# Fitting a nanobody to a Caloramator protein

The surface this nanobody covers is made of largely hydrophobic strands, one side of a helix, and loops bearing prolines and positive charges. It belongs to a putative Se/S carrier protein-like domain-containing protein from Caloramator.

Target sequence: MEYIIVTFESTNFAIQAESVLKSRNLNIQIIPTPREITLSCGISILTQIENLNEIDELVKLGKIRIKEVYKYVKDEVKTLERLRP

Starting nanobody: QVQLQESGGGLVQAGGSLRLSCAASERIENFFAMGWFRQGPGKEREFAAAIIPIIDMPYYADSVKGRFTISRDNDKNTVYLQMNSLKPDDTAVYYCAAARRSGYSTVFDESDYDYWGQGTQVTVSS

Here is the predicted structure of the unmutated complex.
């Protein structure tokens, strides 16, 4: 199962992003930012990797503002890989 | 109605270990989060550890990080708290809790948790 974790510069950006993504019926969850990720606000958005293209589009349109996107894979070894920027 | 049953509490000497169990009456994947809160003598109840089951992602209070490990067994609908290197300050009633959905305080605030166990006493002697 592959997920993305979206981080934010501030809680306000995270809350605004949650609202926009939910209004587009994307299945998302608010989580505490994983401890491995530094210099970001303490909340992040967890969603399926299939939603990445729509998130990229919303950023391009200025509808949401994000800091980084990480790919999270839970297999035998949990991996967290930065995808954006 | 969701039932949470804690077990594994007891008396242990400082430096010892205990494992707490929390058996849920339904699949733990149905919850956004499951966790442990504790209340020491004369103190407010505080967060100890939580797990987001669908991604198996743990979170710990700073006071327990490196000593406690939260884990899950989906087949048994059970969450565990392995407590190592116990200190007298770890003496508390430990409560299992579960949240149906994510809140803005995410996993750390007890107000986001919908279901609670009765608690199990852990006593760490000098």
């Amino acid at each position: 199962m592959e997920y993305i974790i979206v981080t934010f510069e501030s809680t306000n950006f995270a809350i605004q992003a949650e609202s926009v993504l939910k209004s587009r019926n994307l299945n998302i969850q608010i989580i505490p930012t994983p401890r491995e990720i530094t210099l970001s606000c303490g909340i992040s958005i967890l969603t399926q990797i299939e939603n990445l293209n729509e998130i990229d589009e919303l950023v391009k349109l200025g509808k949401i503002r994000i800091k980084e996107v990480y790919k999270y894979v839970k297999d035998e070894v949990k991996t967290l890989e930065r995808l954006r920027p | 109605q969701v039932q949470l049953q804690e077990s594994g509490g007891g008396l242990v000497q400082a430096g010892g270990s205990l494992r707490l169990s929390c058996a849920a009456s339904e699949r733990i994947e149905n919850f956004f989060a499951m966790g442990w809160f504790r209340q020491g003598p004369g103190k407010e109840r505080e967060f100890a550890a939580a797990i987001i089951p669908i991604i198996d992602m743990p979170y710990y209070a700073d006071s327990v990080k490196g000593r406690f490990t939260i884990s899950r067994d989906n087949d048994k609908n059970t969450v565990y708290l392995q407590m190592n290197s116990l200190k007298p300050d770890d003496t508390a009633v430990y409560y299992c809790a579960a949240a149906r959905r994510s809140g803005y305080s995410t996993v750390f605030d007890e107000s986001d948790y919908d279901y609670w166990g009765q608690g199990t006493q852990v006593t760490v002697s000098s």

All structures and binding outcomes here are computed, so experiments might show something different. Numbering runs sequentially along each chain, without an antibody scheme. Every swap is made in the binder, and each mutant is compared with the parent sequence, the best design so far.

## 1. Position 59

What happens on swapping tyrosine 59 to leucine in CDR2?

Prediction: The mutant is expected to be a weaker binder. Tyrosine rests against target Pro32 and hydrogen-bonds to its backbone, while leucine keeps only the packing. Other contacts with target Tyr3, Pro32 and Arg35 also go, so the cost may extend beyond the missing bond.

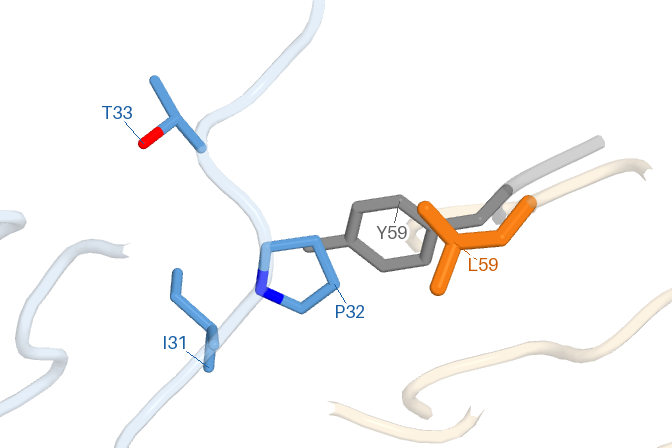
Tyrosine 59 to leucine, with the old side chain gray, the new one orange, and target Ile31, Pro32 and Thr33 blue. The close-ups each come from a single predicted structure, whose polar contacts are dashed; the description keeps to bonds found in a majority of the models.

## 2. Positions 103 and 106

How does CDR3 take glycine 103 to threonine with threonine 106 to glycine?

Prediction: A stronger binder is expected, and this becomes the parent sequence. Before and after, position 103 only grazes target Ile30, and 106 target Pro32. However, binder Ser102 gains packing against target Ile30, and binder Tyr104 against target Ile43, although a backbone hydrogen bond to target Arg35 is lost. The pair may help the loop settle.

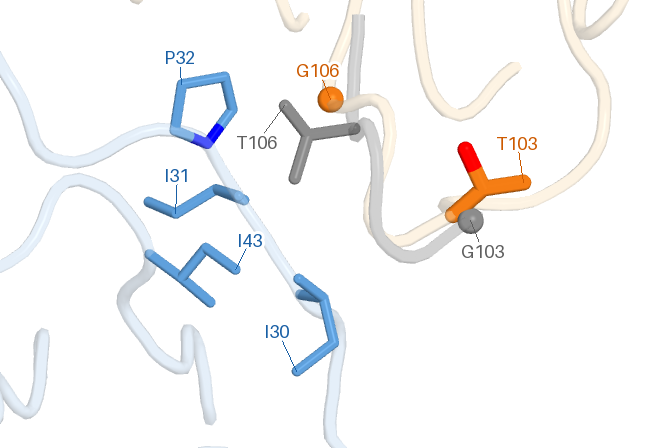
Glycine 103 to threonine and threonine 106 to glycine, near target Ile30, Pro32 and Ile43.

## 3. Positions 102 and 106

What about serine 102 to aspartate with glycine 106 to tyrosine?

Prediction: This is expected to be a much weaker binder, with no reliable placement on the target. The parent's serine hydrogen-bonds to the backbone of target Ile30. A charge there, or a ring replacing glycine, could disrupt the fit.

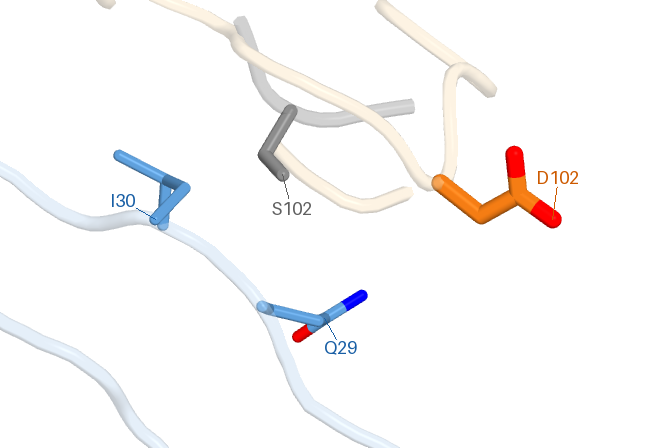
Serine 102 to aspartate, overlaid on the parent's pose beside target Gln29 and Ile30.

## 4. Positions 54 and 108

What follows from isoleucine 54 to proline and phenylalanine 108 to tyrosine?

Prediction: Binding is expected to be about the same, and the parent stays. Position 54 trades packing on target Tyr3 for a backbone hydrogen bond with target Lys74. Position 108 loosens against target Pro32, while binder Asp62 gains a salt bridge to target Arg35. These changes may cancel.

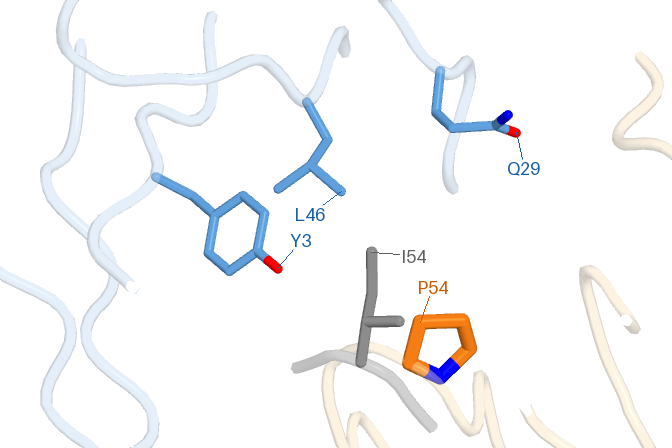
Isoleucine 54 to proline, with target Tyr3, Gln29 and Leu46.

## 5. Positions 55 and 104

How does isoleucine 55 to leucine fare alongside tyrosine 104 to arginine?

Prediction: The pair is expected to give a weaker binder. Leucine preserves isoleucine's contacts. Arginine replaces a hydrogen bond to target Glu18 with a salt bridge, but of tyrosine's packing against target Ile15, Glu18, Ile30 and Ile43, it keeps only Ile15. Charge pairing may be poor compensation for the ring's broad surface.

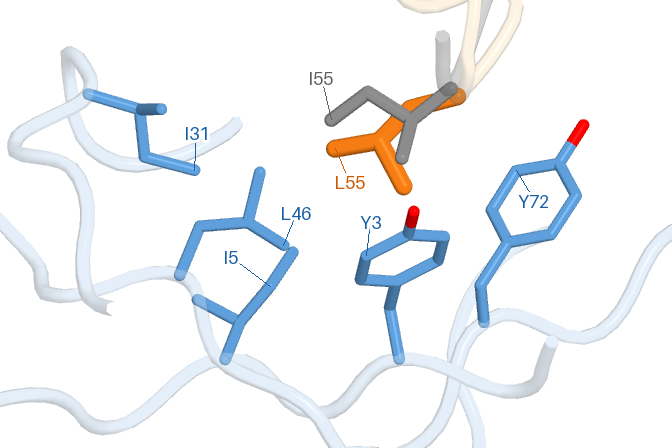
Isoleucine 55 to leucine, among target Tyr3, Ile5, Ile31, Leu46 and Tyr72.

## 6. Positions 55 and 59

And if isoleucine 55 to leucine accompanies tyrosine 59 to phenylalanine?

Prediction: A much weaker binder is expected, and no trustworthy complex emerges. Phenylalanine lacks the hydroxyl that bonds to the backbone of target Pro32, and leucine branches differently from isoleucine. Disturbing both CDR2 contacts together may be too much.

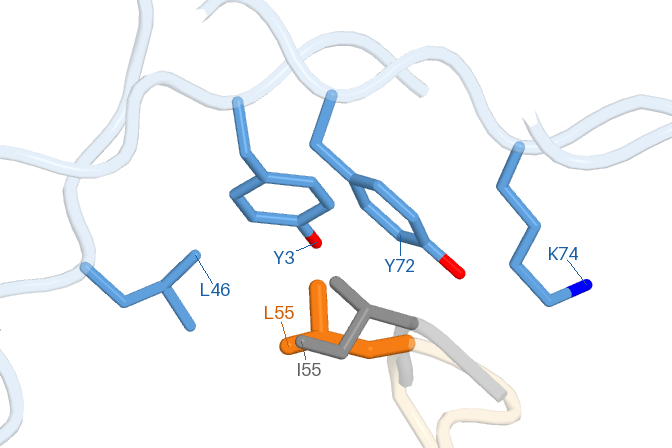
Isoleucine 55 to leucine, beside target Tyr3, Leu46, Tyr72 and Lys74.

## 7. Positions 55 and 106

What comes of isoleucine 55 to arginine with glycine 106 to methionine?

Prediction: The mutant is expected to be a far weaker binder, and its position is uncertain. Arginine brings charge to where isoleucine nestles against target Tyr3, Leu46 and Tyr72, while methionine adds bulk near target Pro32. Either could be responsible.

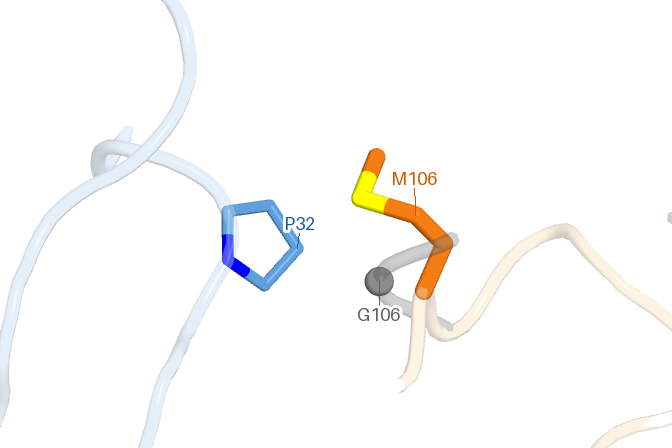
Glycine 106 to methionine, overlaid on the parent's pose near target Pro32.

## 8. Positions 55 and 103

What do isoleucine 55 to aspartate and threonine 103 to methionine do?

Prediction: They are expected to make a much weaker binder, with no dependable binding arrangement. Threonine only brushes target Ile30, whereas isoleucine sits on a hydrophobic patch. The cost of stripping water from aspartate there is a plausible cause, though methionine may contribute.

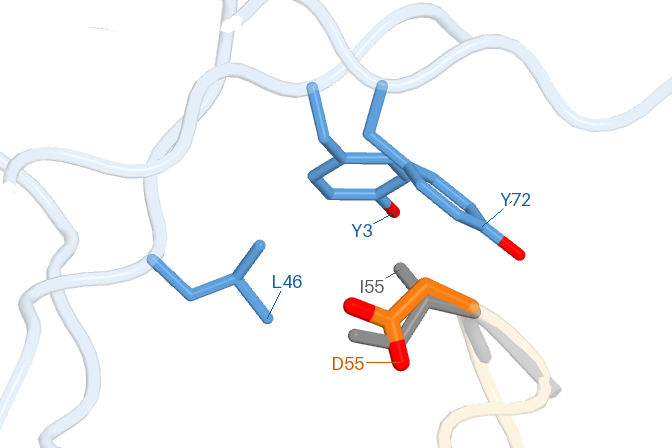
Isoleucine 55 to aspartate, overlaid on the parent's pose by target Tyr3, Leu46 and Tyr72.

## 9. Positions 59 and 106

Where does tyrosine 59 to phenylalanine lead when paired with glycine 106 to serine?

Prediction: The result is expected to be a weaker binder. Phenylalanine still lies against target Pro32 but cannot hydrogen-bond to its backbone. Serine adds packing against target Ile31 and Pro32, a reminder that extra contact need not improve a design.

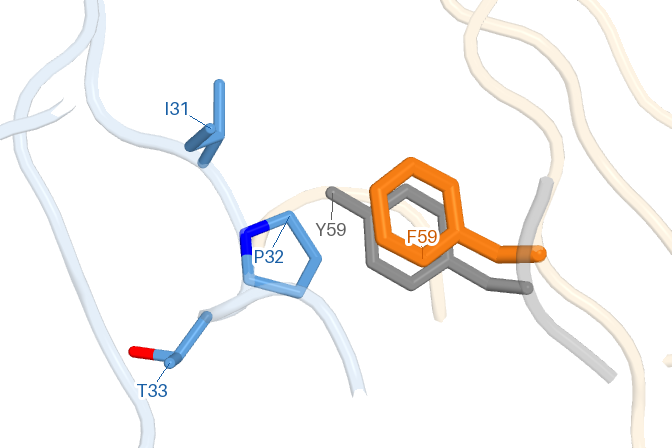
Tyrosine 59 to phenylalanine, with target Ile31, Pro32 and Thr33.

## 10. Positions 32 and 99

What is the effect of phenylalanine 32 to histidine in CDR1, plus alanine 99 to leucine in CDR3?

Prediction: This mutant is expected to be a stronger binder and becomes the parent sequence. Phenylalanine leans on target Gln29 and Ile31. Histidine gives up Ile31 but adds hydrogen bonds to target Gln29 and the Ile30 backbone, suggesting that a polar ring suits this strand. Binder Ile54 and Ser102 also gain packing, against target Leu46 and Gln29 respectively. Neither residue at 99 makes lasting target contact, but leucine could help indirectly.

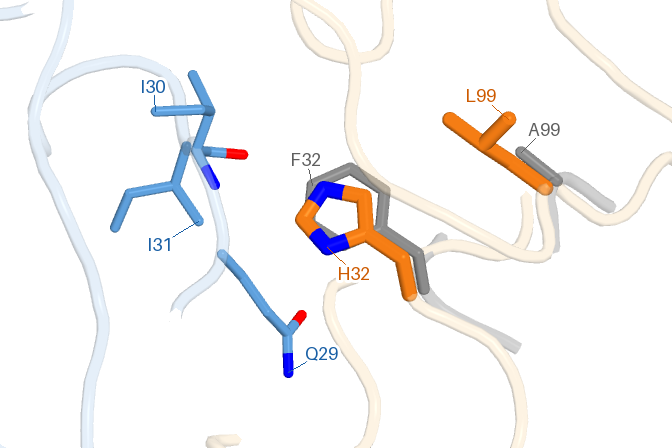
Phenylalanine 32 to histidine and alanine 99 to leucine, with target Gln29, Ile30 and Ile31.

## 11. Positions 55 and 59

How about isoleucine 55 to valine with tyrosine 59 to leucine?

Prediction: A far weaker binder is expected, one that cannot be placed with confidence. Both side chains shrink, which may thin the packing around target Leu46 while removing the hydrogen bond to target Pro32.

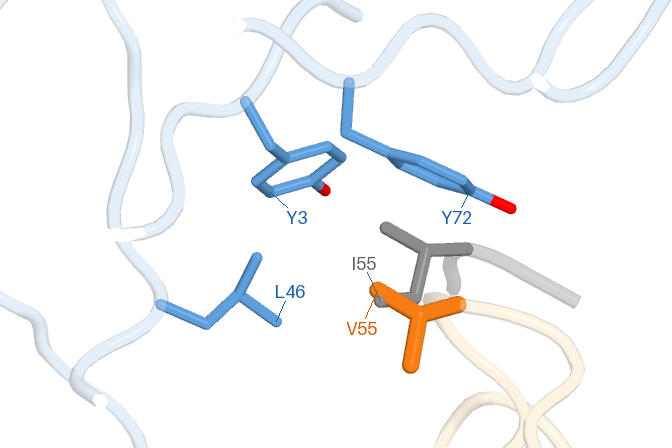
Isoleucine 55 to valine, beside target Tyr3, Leu46 and Tyr72.

## 12. Position 53

What does proline 53 to isoleucine do in CDR2?

Prediction: It is expected to yield a stronger binder, which becomes the parent sequence. Neither residue touches the target consistently, so contacts do not explain the gain. Removing proline's backbone constraint might help its neighbours sit better.

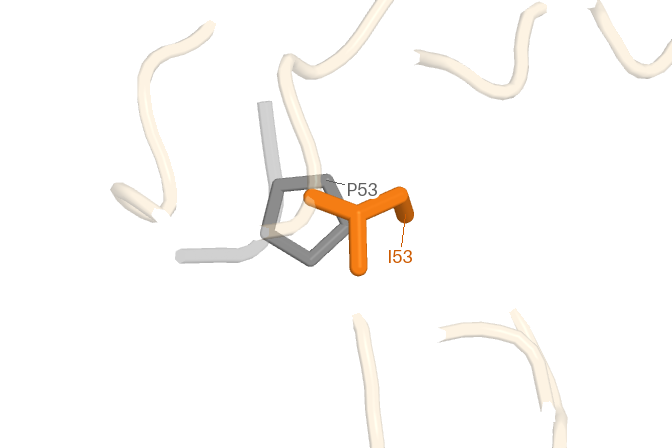
Proline 53 to isoleucine, with no target residue near enough to draw.

## 13. Positions 54 and 102

How do isoleucine 54 to histidine and serine 102 to leucine play out?

Prediction: This is expected to be a much weaker binder. Histidine exchanges packing on target Tyr3 and Leu46 for hydrogen bonds with target Gln29 and Lys74. Leucine meets target Ile31 but loses serine's hold on target Gln29 and Ile30, and binder His32 loses its hydrogen bonds to both. Disruption along this strand probably outweighs the new bonds.

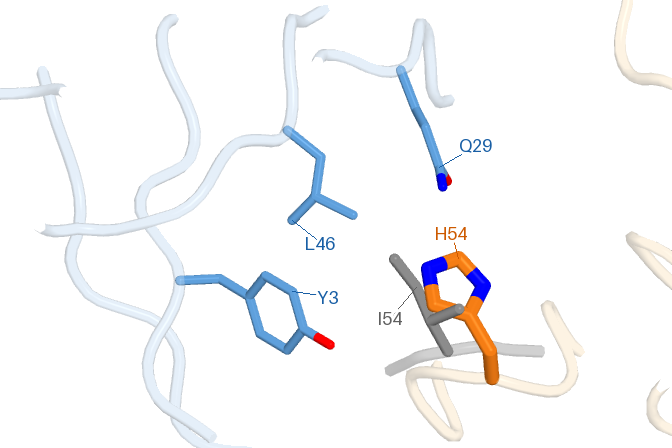
Isoleucine 54 to histidine, near target Tyr3, Gln29 and Leu46.

## 14. Positions 52 and 106

What happens with isoleucine 52 to threonine and glycine 106 to proline?

Prediction: The expectation is a much weaker binder, with no convincing fit to the target. Threonine offers less hydrophobic surface to target Ile31, isoleucine's partner, and proline may forbid a CDR3 shape that glycine allows.

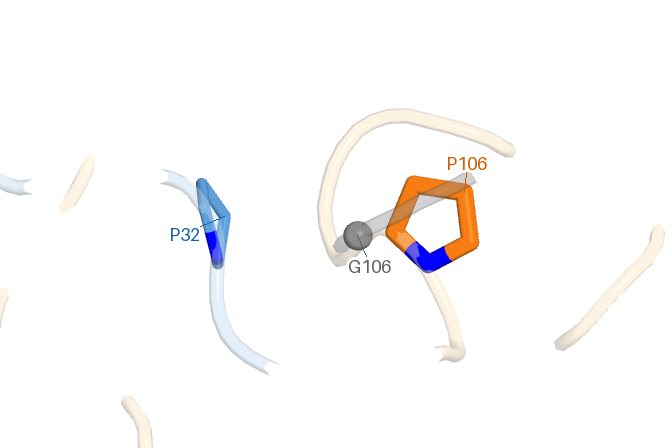
Glycine 106 to proline, overlaid on the parent's pose beside target Pro32.

## 15. Positions 54 and 59

What if isoleucine 54 to arginine joins tyrosine 59 to leucine?

Prediction: The mutant is expected to be a far weaker binder, its placement unresolved. Leucine at 59 is unfavorable alone in mutant 1, and arginine may add to the cost by bringing charge to target Tyr3 and Leu46.

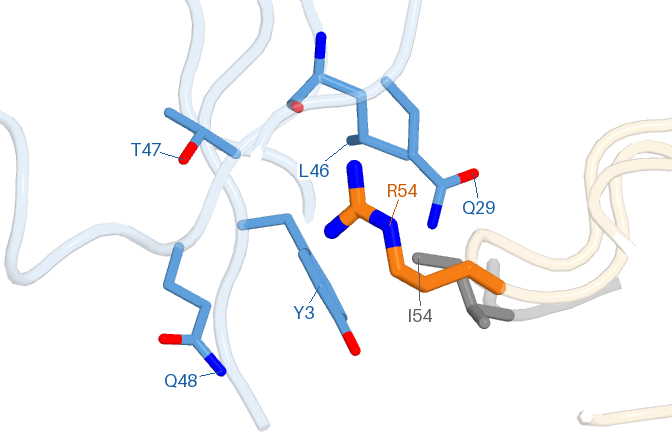
Isoleucine 54 to arginine, overlaid on the parent's pose near target Tyr3, Gln29 and Leu46.

## 16. Positions 59 and 102

How does the binder respond to tyrosine 59 to arginine with serine 102 to isoleucine?

Prediction: It is expected to become a much weaker binder, lacking a well-defined position. Both swaps remove a hydroxyl from a residue that hydrogen-bonds to target backbone, at Pro32 and Ile30 respectively, which could loosen CDR2 and CDR3 together.

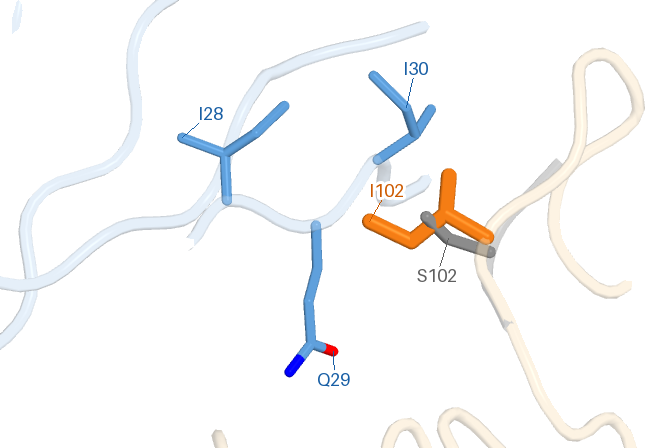
Serine 102 to isoleucine, overlaid on the parent's pose by target Ile28, Gln29 and Ile30.

## 17. Positions 55 and 102

What results from isoleucine 55 to tyrosine with serine 102 to proline?

Prediction: A much weaker binder is expected, and the complex is too uncertain to read contacts from. Tyrosine may crowd the patch around target Leu46, while proline cannot donate a hydrogen bond to target Ile30.

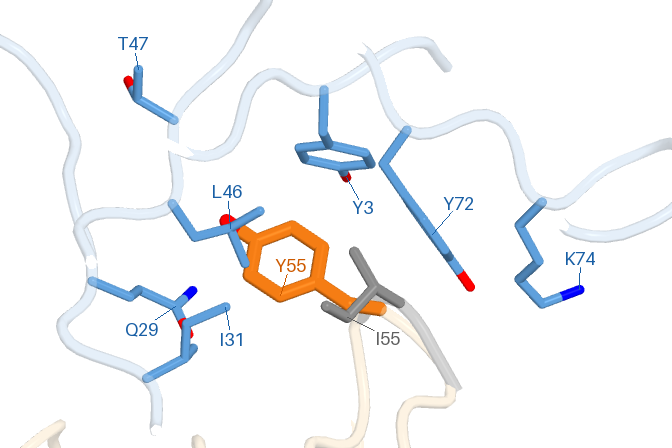
Isoleucine 55 to tyrosine, overlaid on the parent's pose among target Tyr3, Ile31, Leu46 and Tyr72.

## 18. Positions 56 and 59

What about aspartate 56 to glycine with tyrosine 59 to glutamate?

Prediction: This is expected to be a comparable binder, and the parent stays. Glycine loses contact with target Lys74, and glutamate only skims target Pro32, without the hydrogen bond. Contacts with target Tyr3, Ile30 and Tyr72 also thin. Binder Ile52 and Met57, however, now press against target Pro32, perhaps compensating for tyrosine.

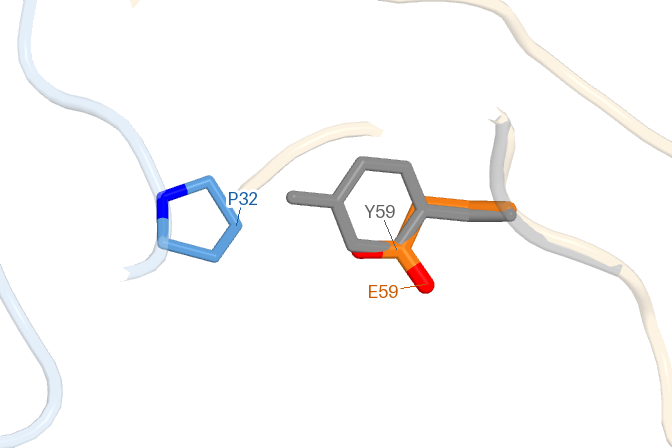
Tyrosine 59 to glutamate near target Pro32, with the parent overlaid on the mutant's pose.

## 19. Position 54

How does isoleucine 54 to leucine fare?

Prediction: Little change in binding is expected, so the parent is kept. Leucine holds on to target Tyr3 but not Leu46, suggesting that the latter contact matters little from this position.

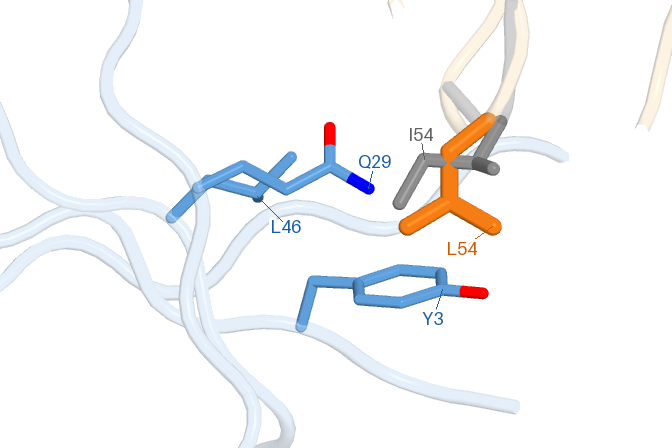
Isoleucine 54 to leucine, with target Tyr3, Gln29 and Leu46.

## What the target wants

The best design is mutant 12, which carries phenylalanine 32 to histidine, proline 53 to isoleucine, alanine 99 to leucine, glycine 103 to threonine and threonine 106 to glycine. It is expected to be a much stronger binder than the starting nanobody, and its interface is predicted with moderate confidence.

Final sequence: QVQLQESGGGLVQAGGSLRLSCAASERIENFHAMGWFRQGPGKEREFAAAIIIIIDMPYYADSVKGRFTISRDNDKNTVYLQMNSLKPDDTAVYYCAALRRSTYSGVFDESDYDYWGQGTQVTVSS

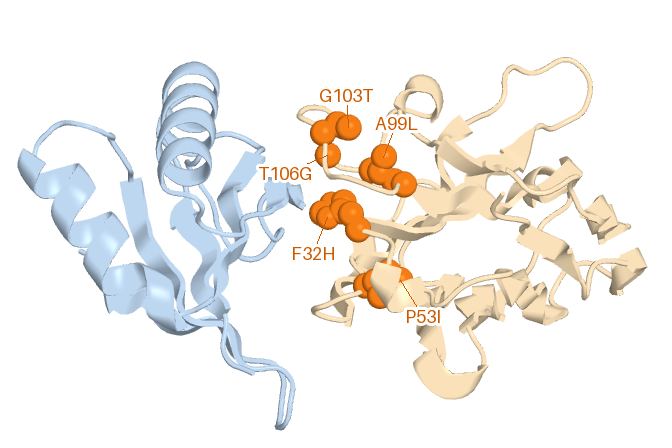
The final complex, with the target pale blue, the binder pale orange and side chains that differ from the start as orange spheres.

The predictions favor hydrogen bonds to the target's backbone, surrounded by hydrophobic packing. On the binder, that means a polar ring like His32 and a small polar residue like Ser102 facing target Gln29 and Ile30, with Tyr59 supplying a ring and hydroxyl at target Pro32. Tyrosine there is replaced without evident cost only by glutamate paired with glycine at 56.

For packing, they favor binder Ile52 against target Ile31, binder Ile55 against target Tyr3, Leu46 and Tyr72, and the binder's aromatic Tyr104 between the target's helix and strands. None of these is swapped alone, so their individual importance is inferred. Binder Met57, Val107 and Phe108 cover the target's loop prolines, while position 54 allows some variation.

Residues with little target contact also count: the predictions prefer isoleucine to proline at binder position 53, and favor Thr103 together with Gly106. Judging from paired swaps, they discourage charge or altered shape at 55, charge, bulk or proline at 102, and large or rigid residues at 106.